# A minibinder against a Streptomyces response regulator

The target is a DNA-binding response regulator from Streptomyces, possibly just one domain of it.

Target sequence: MPVEHRQARALRVLLDPPNPALALQLGLVPDIEVVRDLTARPAVALVEEVAAVTALLEEDPECRILVLTGSAHPGLAAAALDAGAAGLILRDGPIEDLADAIRRASMGETVVDPALG

The starting binder, 64 residues long: HNLSEEELEEEEEERATRRKLEKLFEYLDEFIESLKKQMPGKPPEFFKEIREIIRSIILRRVLN

Here is the predicted structure of the unmutated complex.
């Protein structure tokens, strides 16, 4: 992704549902800005349920969505991708891994943690 | 007074930094409020200390 002129543009990330602890962790990553809703036109949204993927895409079909999960469930990755998600990532992994997943999703990659595959 | 392009970039960086700090402090306040709900038996000084520690971390990472 090209660098914005004059102002380095952070990747805008929405958390649904809101998560202040995660917002602090991600907001301290230099190239990430957490936003509060779709009016800020986030590049990536992090959700905790597959049902949220469908709802968000109805509002913003261009948003890249990563599903956060605490553990592997049979068929969860397939369900997330079938709903239109950009991927499925472990919720409790290192913040740097989540930031990397956000960057890759923003560039159009499909991101599924190998442990969740 | 018209600012040079370099001066305009510096002003925009300062505004972006201020906005970043303001948003992080808003999330900090929300985090502290959520902790109060999870730990209703703790005295107010407990949360005040946590807030100050995290505030210091935010300032160090954003400004340094």
């Amino acid at each position: 992704m090209p660098v914005e002129h004059r102002q380095a543009r952070a990747l805008r990330v929405l958390l649904d549902p809101p998560n202040p602890a995660l917002a602090l962790q991600l907001g301290l990553v230099p190239d990430i800005e957490v936003v509060r809703d779709l009016t800020a036109r986030p590049a990536v949204a992090l959700v905790e349920e597959v049902a949220a993927v469908t709802a968000l895409l109805e509002e913003d079909p261009e948003c890249r969505i990563l599903v956060l999960t605490g553990s592997a469930h049979p068929g969860l990755a397939a369900a997330a991708l079938d709903a239109g998600a950009a991927g499925l990532i472990l919720r409790d992994g290192p913040i740097e891994d989540l930031a990397d997943a956000i960057r890759r999703a923003s560039m159009g990659e499909t991101v599924v943690d190998p442990a969740l595959g | 007074h018209n600012l040079s392009e370099e001066e305009l970039e510096e002003e925009e960086e300062e505004r972006a930094t201020r906005r970043k700090l303001e948003k992080l402090f808003e999330y900090l306040d929300e985090f502290i409020e959520s902790l109060k709900k999870q730990m209703p038996g703790k005295p107010p000084e407990f949360f005040k200390e946590i807030r100050e520690i995290i505030r210091s971390i935010i300032l160090r990472r954003v400004l340094n």

The site is a largely nonpolar helical stretch of the target, from Pro20 to Leu28, together with nearby Glu33, Val34 and Arg36. The binder lays its first helix across this surface, while its second reaches target Leu28. All structures, and every verdict on how a mutation affects binding, come from computation rather than measurement.

## The centre and flanks of the first helix

The first variant, Leu24Tyr in the binder, gives a large predicted loss. The leucine rests against target Gly27, and with tyrosine no reliable bound arrangement emerges. Glycine lets a neighbouring helix come close, so there is probably too little room for a ring.

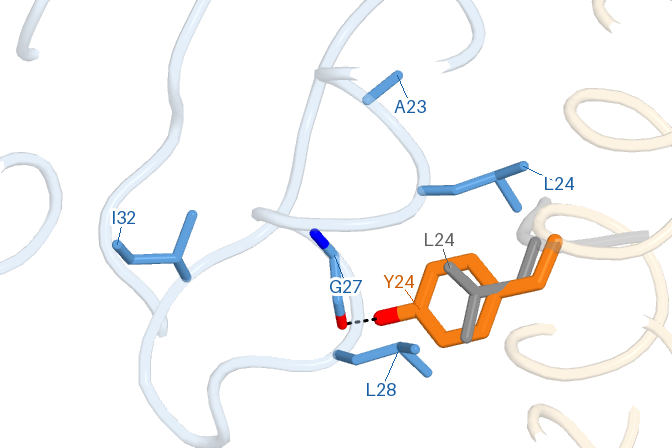
Binder Leu24Tyr near target Leu24, Gly27 and Leu28, with the old side chain gray, the new one orange and target residues blue. Here and below, any dashes link polar atoms that lie close in one sampled model; some don't hold up in repeat predictions, and the text doesn't count them.

Tyr27Phe is predicted to improve binding and becomes the incumbent. Both rings lie against target Ala23, Leu24, Val34 and Arg36, but phenylalanine gives up a hydrogen bond to the Val34 backbone. In this setting, that bond may not repay the cost of stripping water from the hydroxyl.

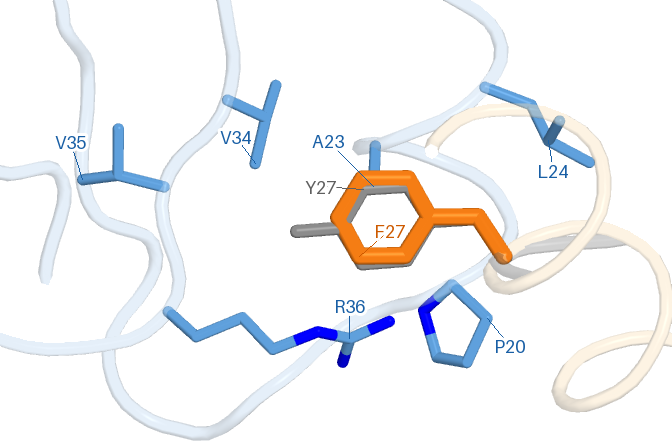
Binder Tyr27Phe among target Ala23, Leu24, Val34 and Arg36.

Glu26Phe is predicted to impair binding severely. The ring still touches target Arg36, but the glutamate's salt bridge to it is gone, as is the one from binder Glu30. Nonpolar contact appears a poor substitute for these paired charges.

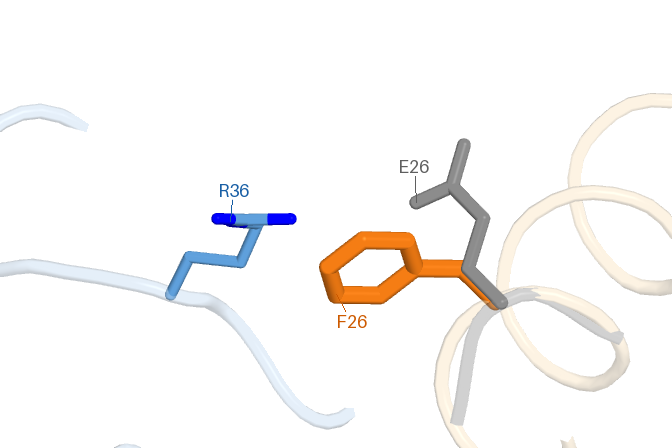
Binder Glu26Phe beside target Arg36.

Glu9Met, Lys20Arg and Phe47Tyr together bring a predicted gain, and all are carried forward. Binder Lys20 only grazes target Gly27, Val29 and Pro30, whereas arginine hydrogen-bonds to the backbone of target Gly27 and Leu28. Its guanidinium suits the carbonyls exposed where a helix ends. That is the likeliest explanation, since binder positions 9 and 47 make no lasting contact, but the variant does not isolate it.

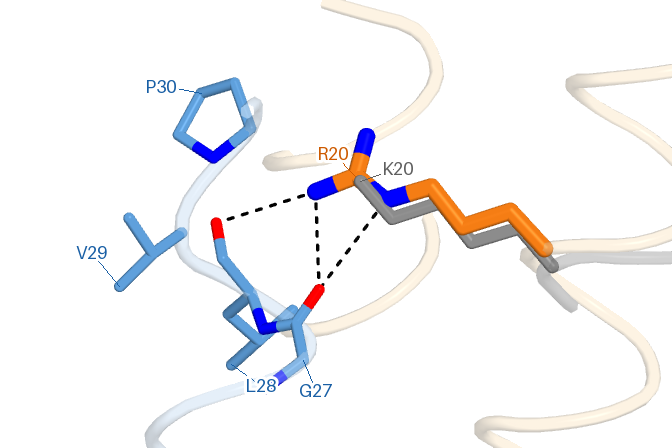
Binder Lys20Arg alongside target Gly27, Leu28, Val29 and Pro30.

On this new incumbent, Leu24Tyr again produces a large predicted loss. Leucine's contact with target Gly27 gives way to an uncertain placement of the binder, suggesting the same shortage of room.

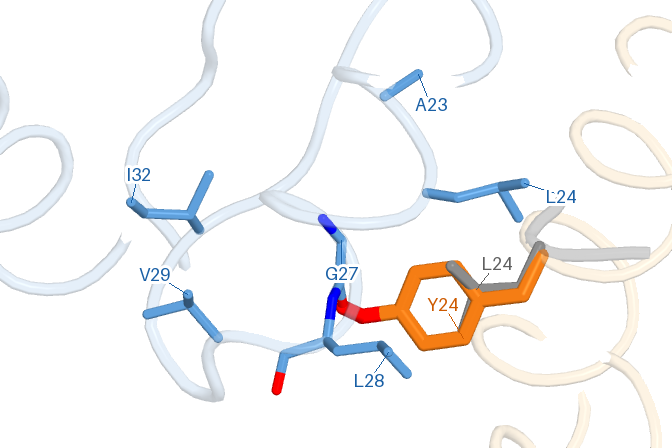
Binder Leu24Tyr with target Ala23, Leu24, Gly27 and Leu28.

## The edge along the target's strand

Combining Glu5Pro, Lys23Ser and Ile50Val leaves predicted binding about level, and the incumbent stays. Binder Lys23 forms a salt bridge with target Glu33 and a hydrogen bond to the Val34 backbone, while serine hardly reaches Val34. The other two positions have no stable partner on the target. The lysine's bonds look dispensable, perhaps because water competes for them.

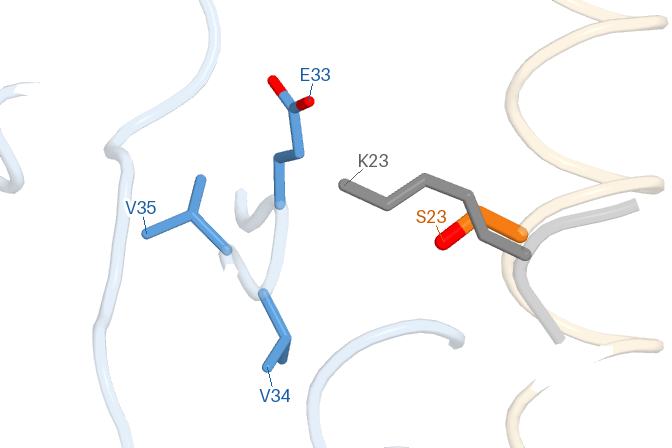
Binder Lys23Ser opposite target Glu33, Val34 and Val35.

Lys23Ser with Leu8Phe, Ser34Asp and Arg60Tyr yields a predicted gain, and all four enter the incumbent. Serine sheds the same bonds as before, binder Asp34 just brushes target Pro20, and positions 8 and 60 hold no persistent contact. These contacts do not explain the gain, and no single mutation can claim it.

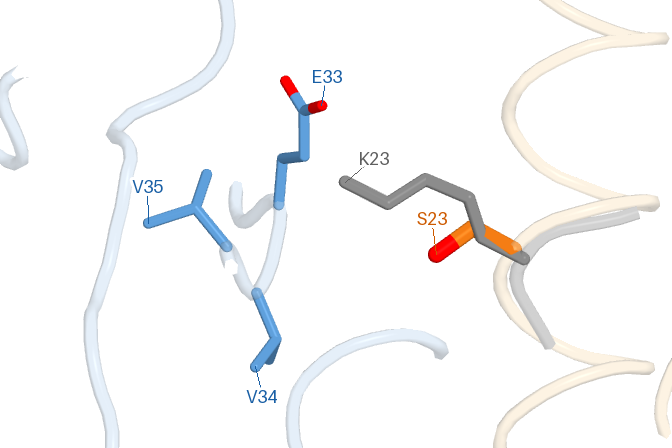
Binder Lys23Ser and the target segment from Glu33 to Val35.

## The nonpolar core

Leu24Phe, Glu26Arg, Phe27Trp and Phe31Leu together cause a large predicted loss. In the incumbent, binder Leu24, Phe27 and Phe31 surround target Leu24, with Phe31 also covering target Ala21. The variant cannot be placed with confidence. Larger rings at 24 and 27 may crowd the core, leucine at 31 may underfill it, and Arg26 may repel target Arg36, but these effects cannot be separated.

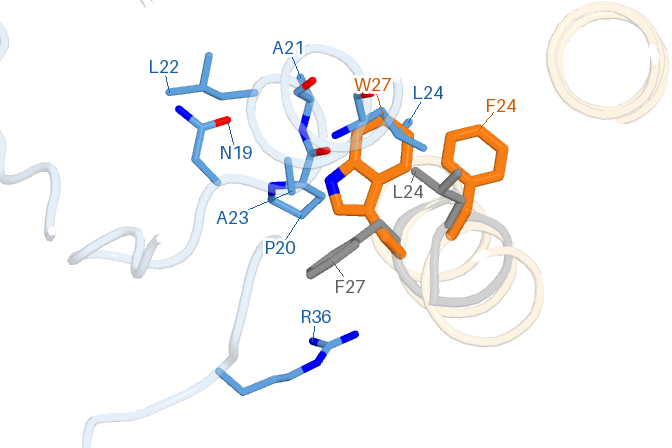
Binder Phe27Trp and Leu24Phe, with the variant laid onto the earlier design's pose, near target Pro20, Ala23, Leu24 and Arg36.

## The periphery

Glu13His makes no appreciable difference to predicted binding and is not kept. A salt bridge with target Arg6 becomes simple packing against that arginine, so a negative charge seems optional this early in the first helix.

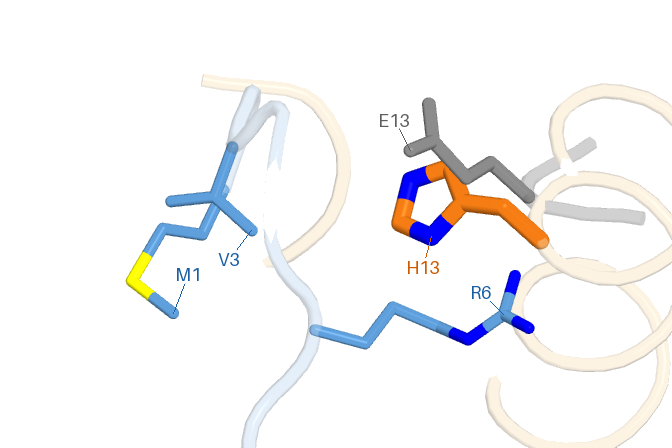
Binder Glu13His near target Met1, Val3 and Arg6.

Met39Lys, in the binder's loop, is also predicted to be neutral, leaving the incumbent in place. Neither side chain settles against the target, which fits the outcome.

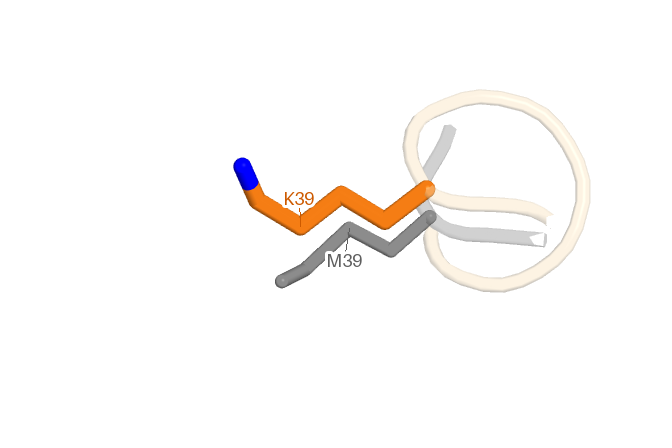
Binder Met39Lys, with no target residue close enough to draw.

## Around the target's arginines

A large predicted loss follows from Glu26Val, Glu30Lys and Arg61Asn. Both salt bridges to target Arg36 disappear, along with the contacts of binder Glu30 with target Pro20 and of Arg61, on the second helix, with target Leu28. The binder shifts, and its Leu24 parts from target Leu24. Removing the acids is a plausible cause, though Asn61 may contribute.

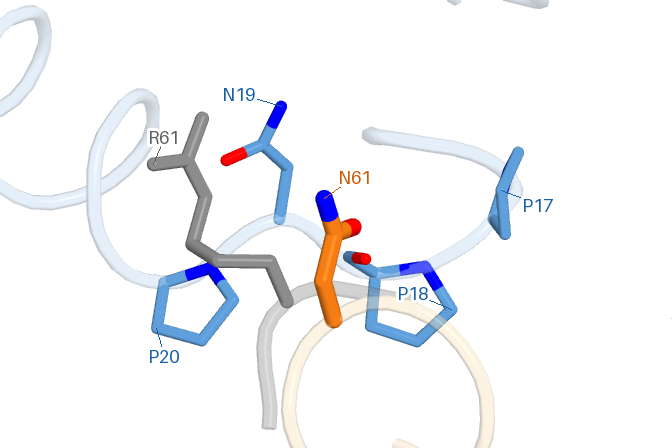
Binder Arg61Asn, with the old binder laid onto the new pose, near target Pro17, Pro18, Asn19 and Pro20.

With Phe8Leu, Met9Glu and Arg51Tyr, predicted binding is essentially unchanged, and the incumbent stands. Binder position 9 trades a glancing touch on target Arg6 for one on Val3, while 8 and 51 have no regular contact. The first two mutations restore starting residues, hinting that Phe8 and Met9 matter little to the earlier gains.

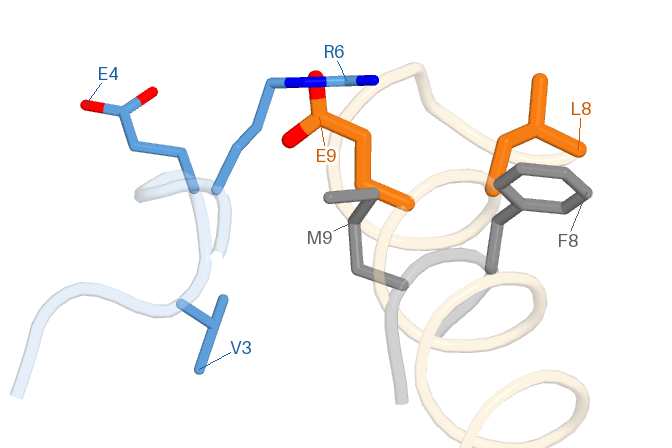
Binder Met9Glu and Phe8Leu near target Val3, Glu4 and Arg6.

Glu26Asp, Phe27Leu and Glu30Pro are predicted to impair binding greatly. Aspartate keeps the charge but apparently cannot reach target Arg36. Leucine retains target Ala23 and Leu24 but misses Val34 and Arg36. Proline still meets target Pro20, yet offers no salt bridge and may distort the helix. Binder Asp34 now rests on Pro20 too, but binder Leu24 and Leu28 both lose target Leu24. Any of the three mutations could be responsible.

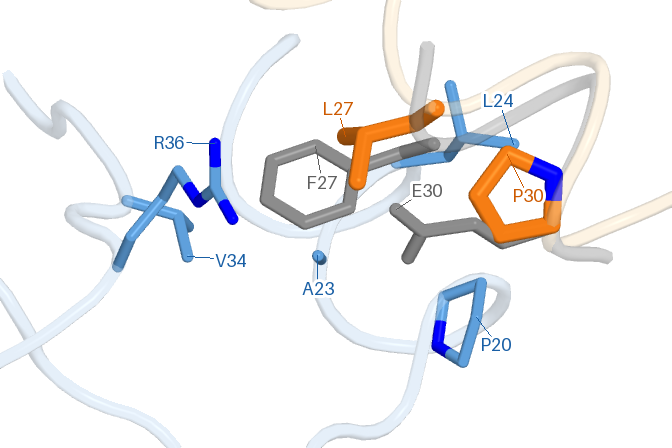
Binder Phe27Leu and Glu30Pro facing target Pro20, Ala23, Leu24, Val34 and Arg36.

The reversions Phe8Leu, Phe27Tyr and Tyr47Phe roughly preserve predicted binding and are not adopted. Tyr27 keeps the ring's contacts and regains its hydrogen bond to the target Val34 backbone, while the other positions remain without firm contact. Phenylalanine's earlier advantage may therefore depend on the background, or be masked by the accompanying mutations.

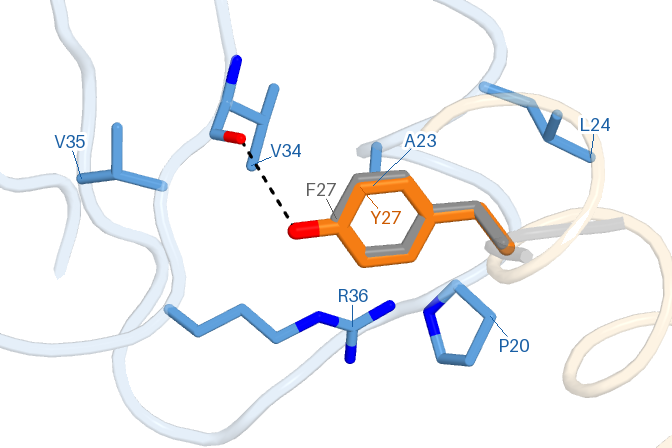
Binder Phe27Tyr among target Ala23, Leu24, Val34 and Arg36.

Glu30Tyr alone brings a large predicted loss. Tyrosine keeps the contact with target Pro20, lies against Arg36 and even hydrogen-bonds to it, but the salt bridge is gone. This suggests that the charge itself matters here.

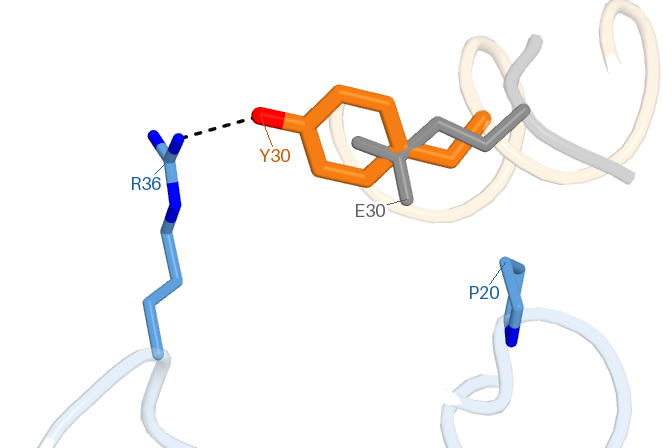
Binder Glu30Tyr with target Pro20 and Arg36.

Glu30Arg is likewise predicted to impair binding sharply. Arginine still touches target Pro20 but puts a positive charge beside Arg36. Binder Phe27 loses its contact with that arginine, and binder Arg61 leaves target Leu28, as though repulsion unsettles the wider interface.

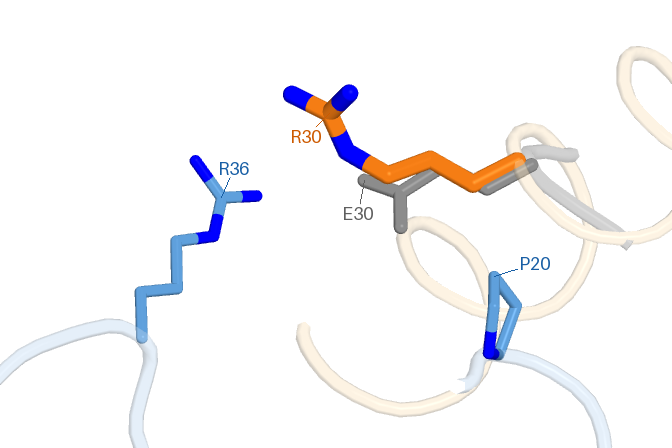
Binder Glu30Arg beside target Pro20 and Arg36.

## The whole interface

The best design is the incumbent formed by Leu8Phe, Lys23Ser, Ser34Asp and Arg60Tyr on top of Tyr27Phe, Glu9Met, Lys20Arg and Phe47Tyr. It shows a large predicted gain over the start, with a confidently modelled interface.

Its sequence: HNLSEEEFMEEEEERATRRRLESLFEFLDEFIEDLKKQMPGKPPEFYKEIREIIRSIILYRVLN

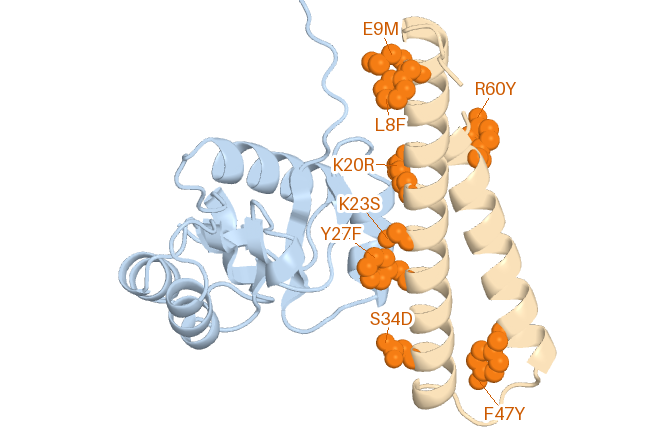
The final complex, with the target pale blue, the binder pale orange and side chains that differ from the start as orange spheres.

For this target, the predictions favor a helix with a closely fitted nonpolar centre. Binder Leu24 sits over target Gly27, and joins binder Leu28, Phe31 and a ring at 27 around target Leu24. Phenylalanine at 27 wins the one direct comparison, though tyrosine appears workable. Beside this core, glutamates at binder positions 26 and 30 pair with target Arg36. Binder Arg20 probably helps by bonding to the backbone at the end of the target helix, and binder Arg61 covers target Leu28. The outlying salt bridges from binder positions 13 and 23 seem negotiable.

The predictions argue against aromatic bulk at binder position 24 and against neutral or positive replacements for either central glutamate. Aspartate at 26, leucine or tryptophan at 27 and proline at 30 also warrant caution, although each appears only alongside other mutations.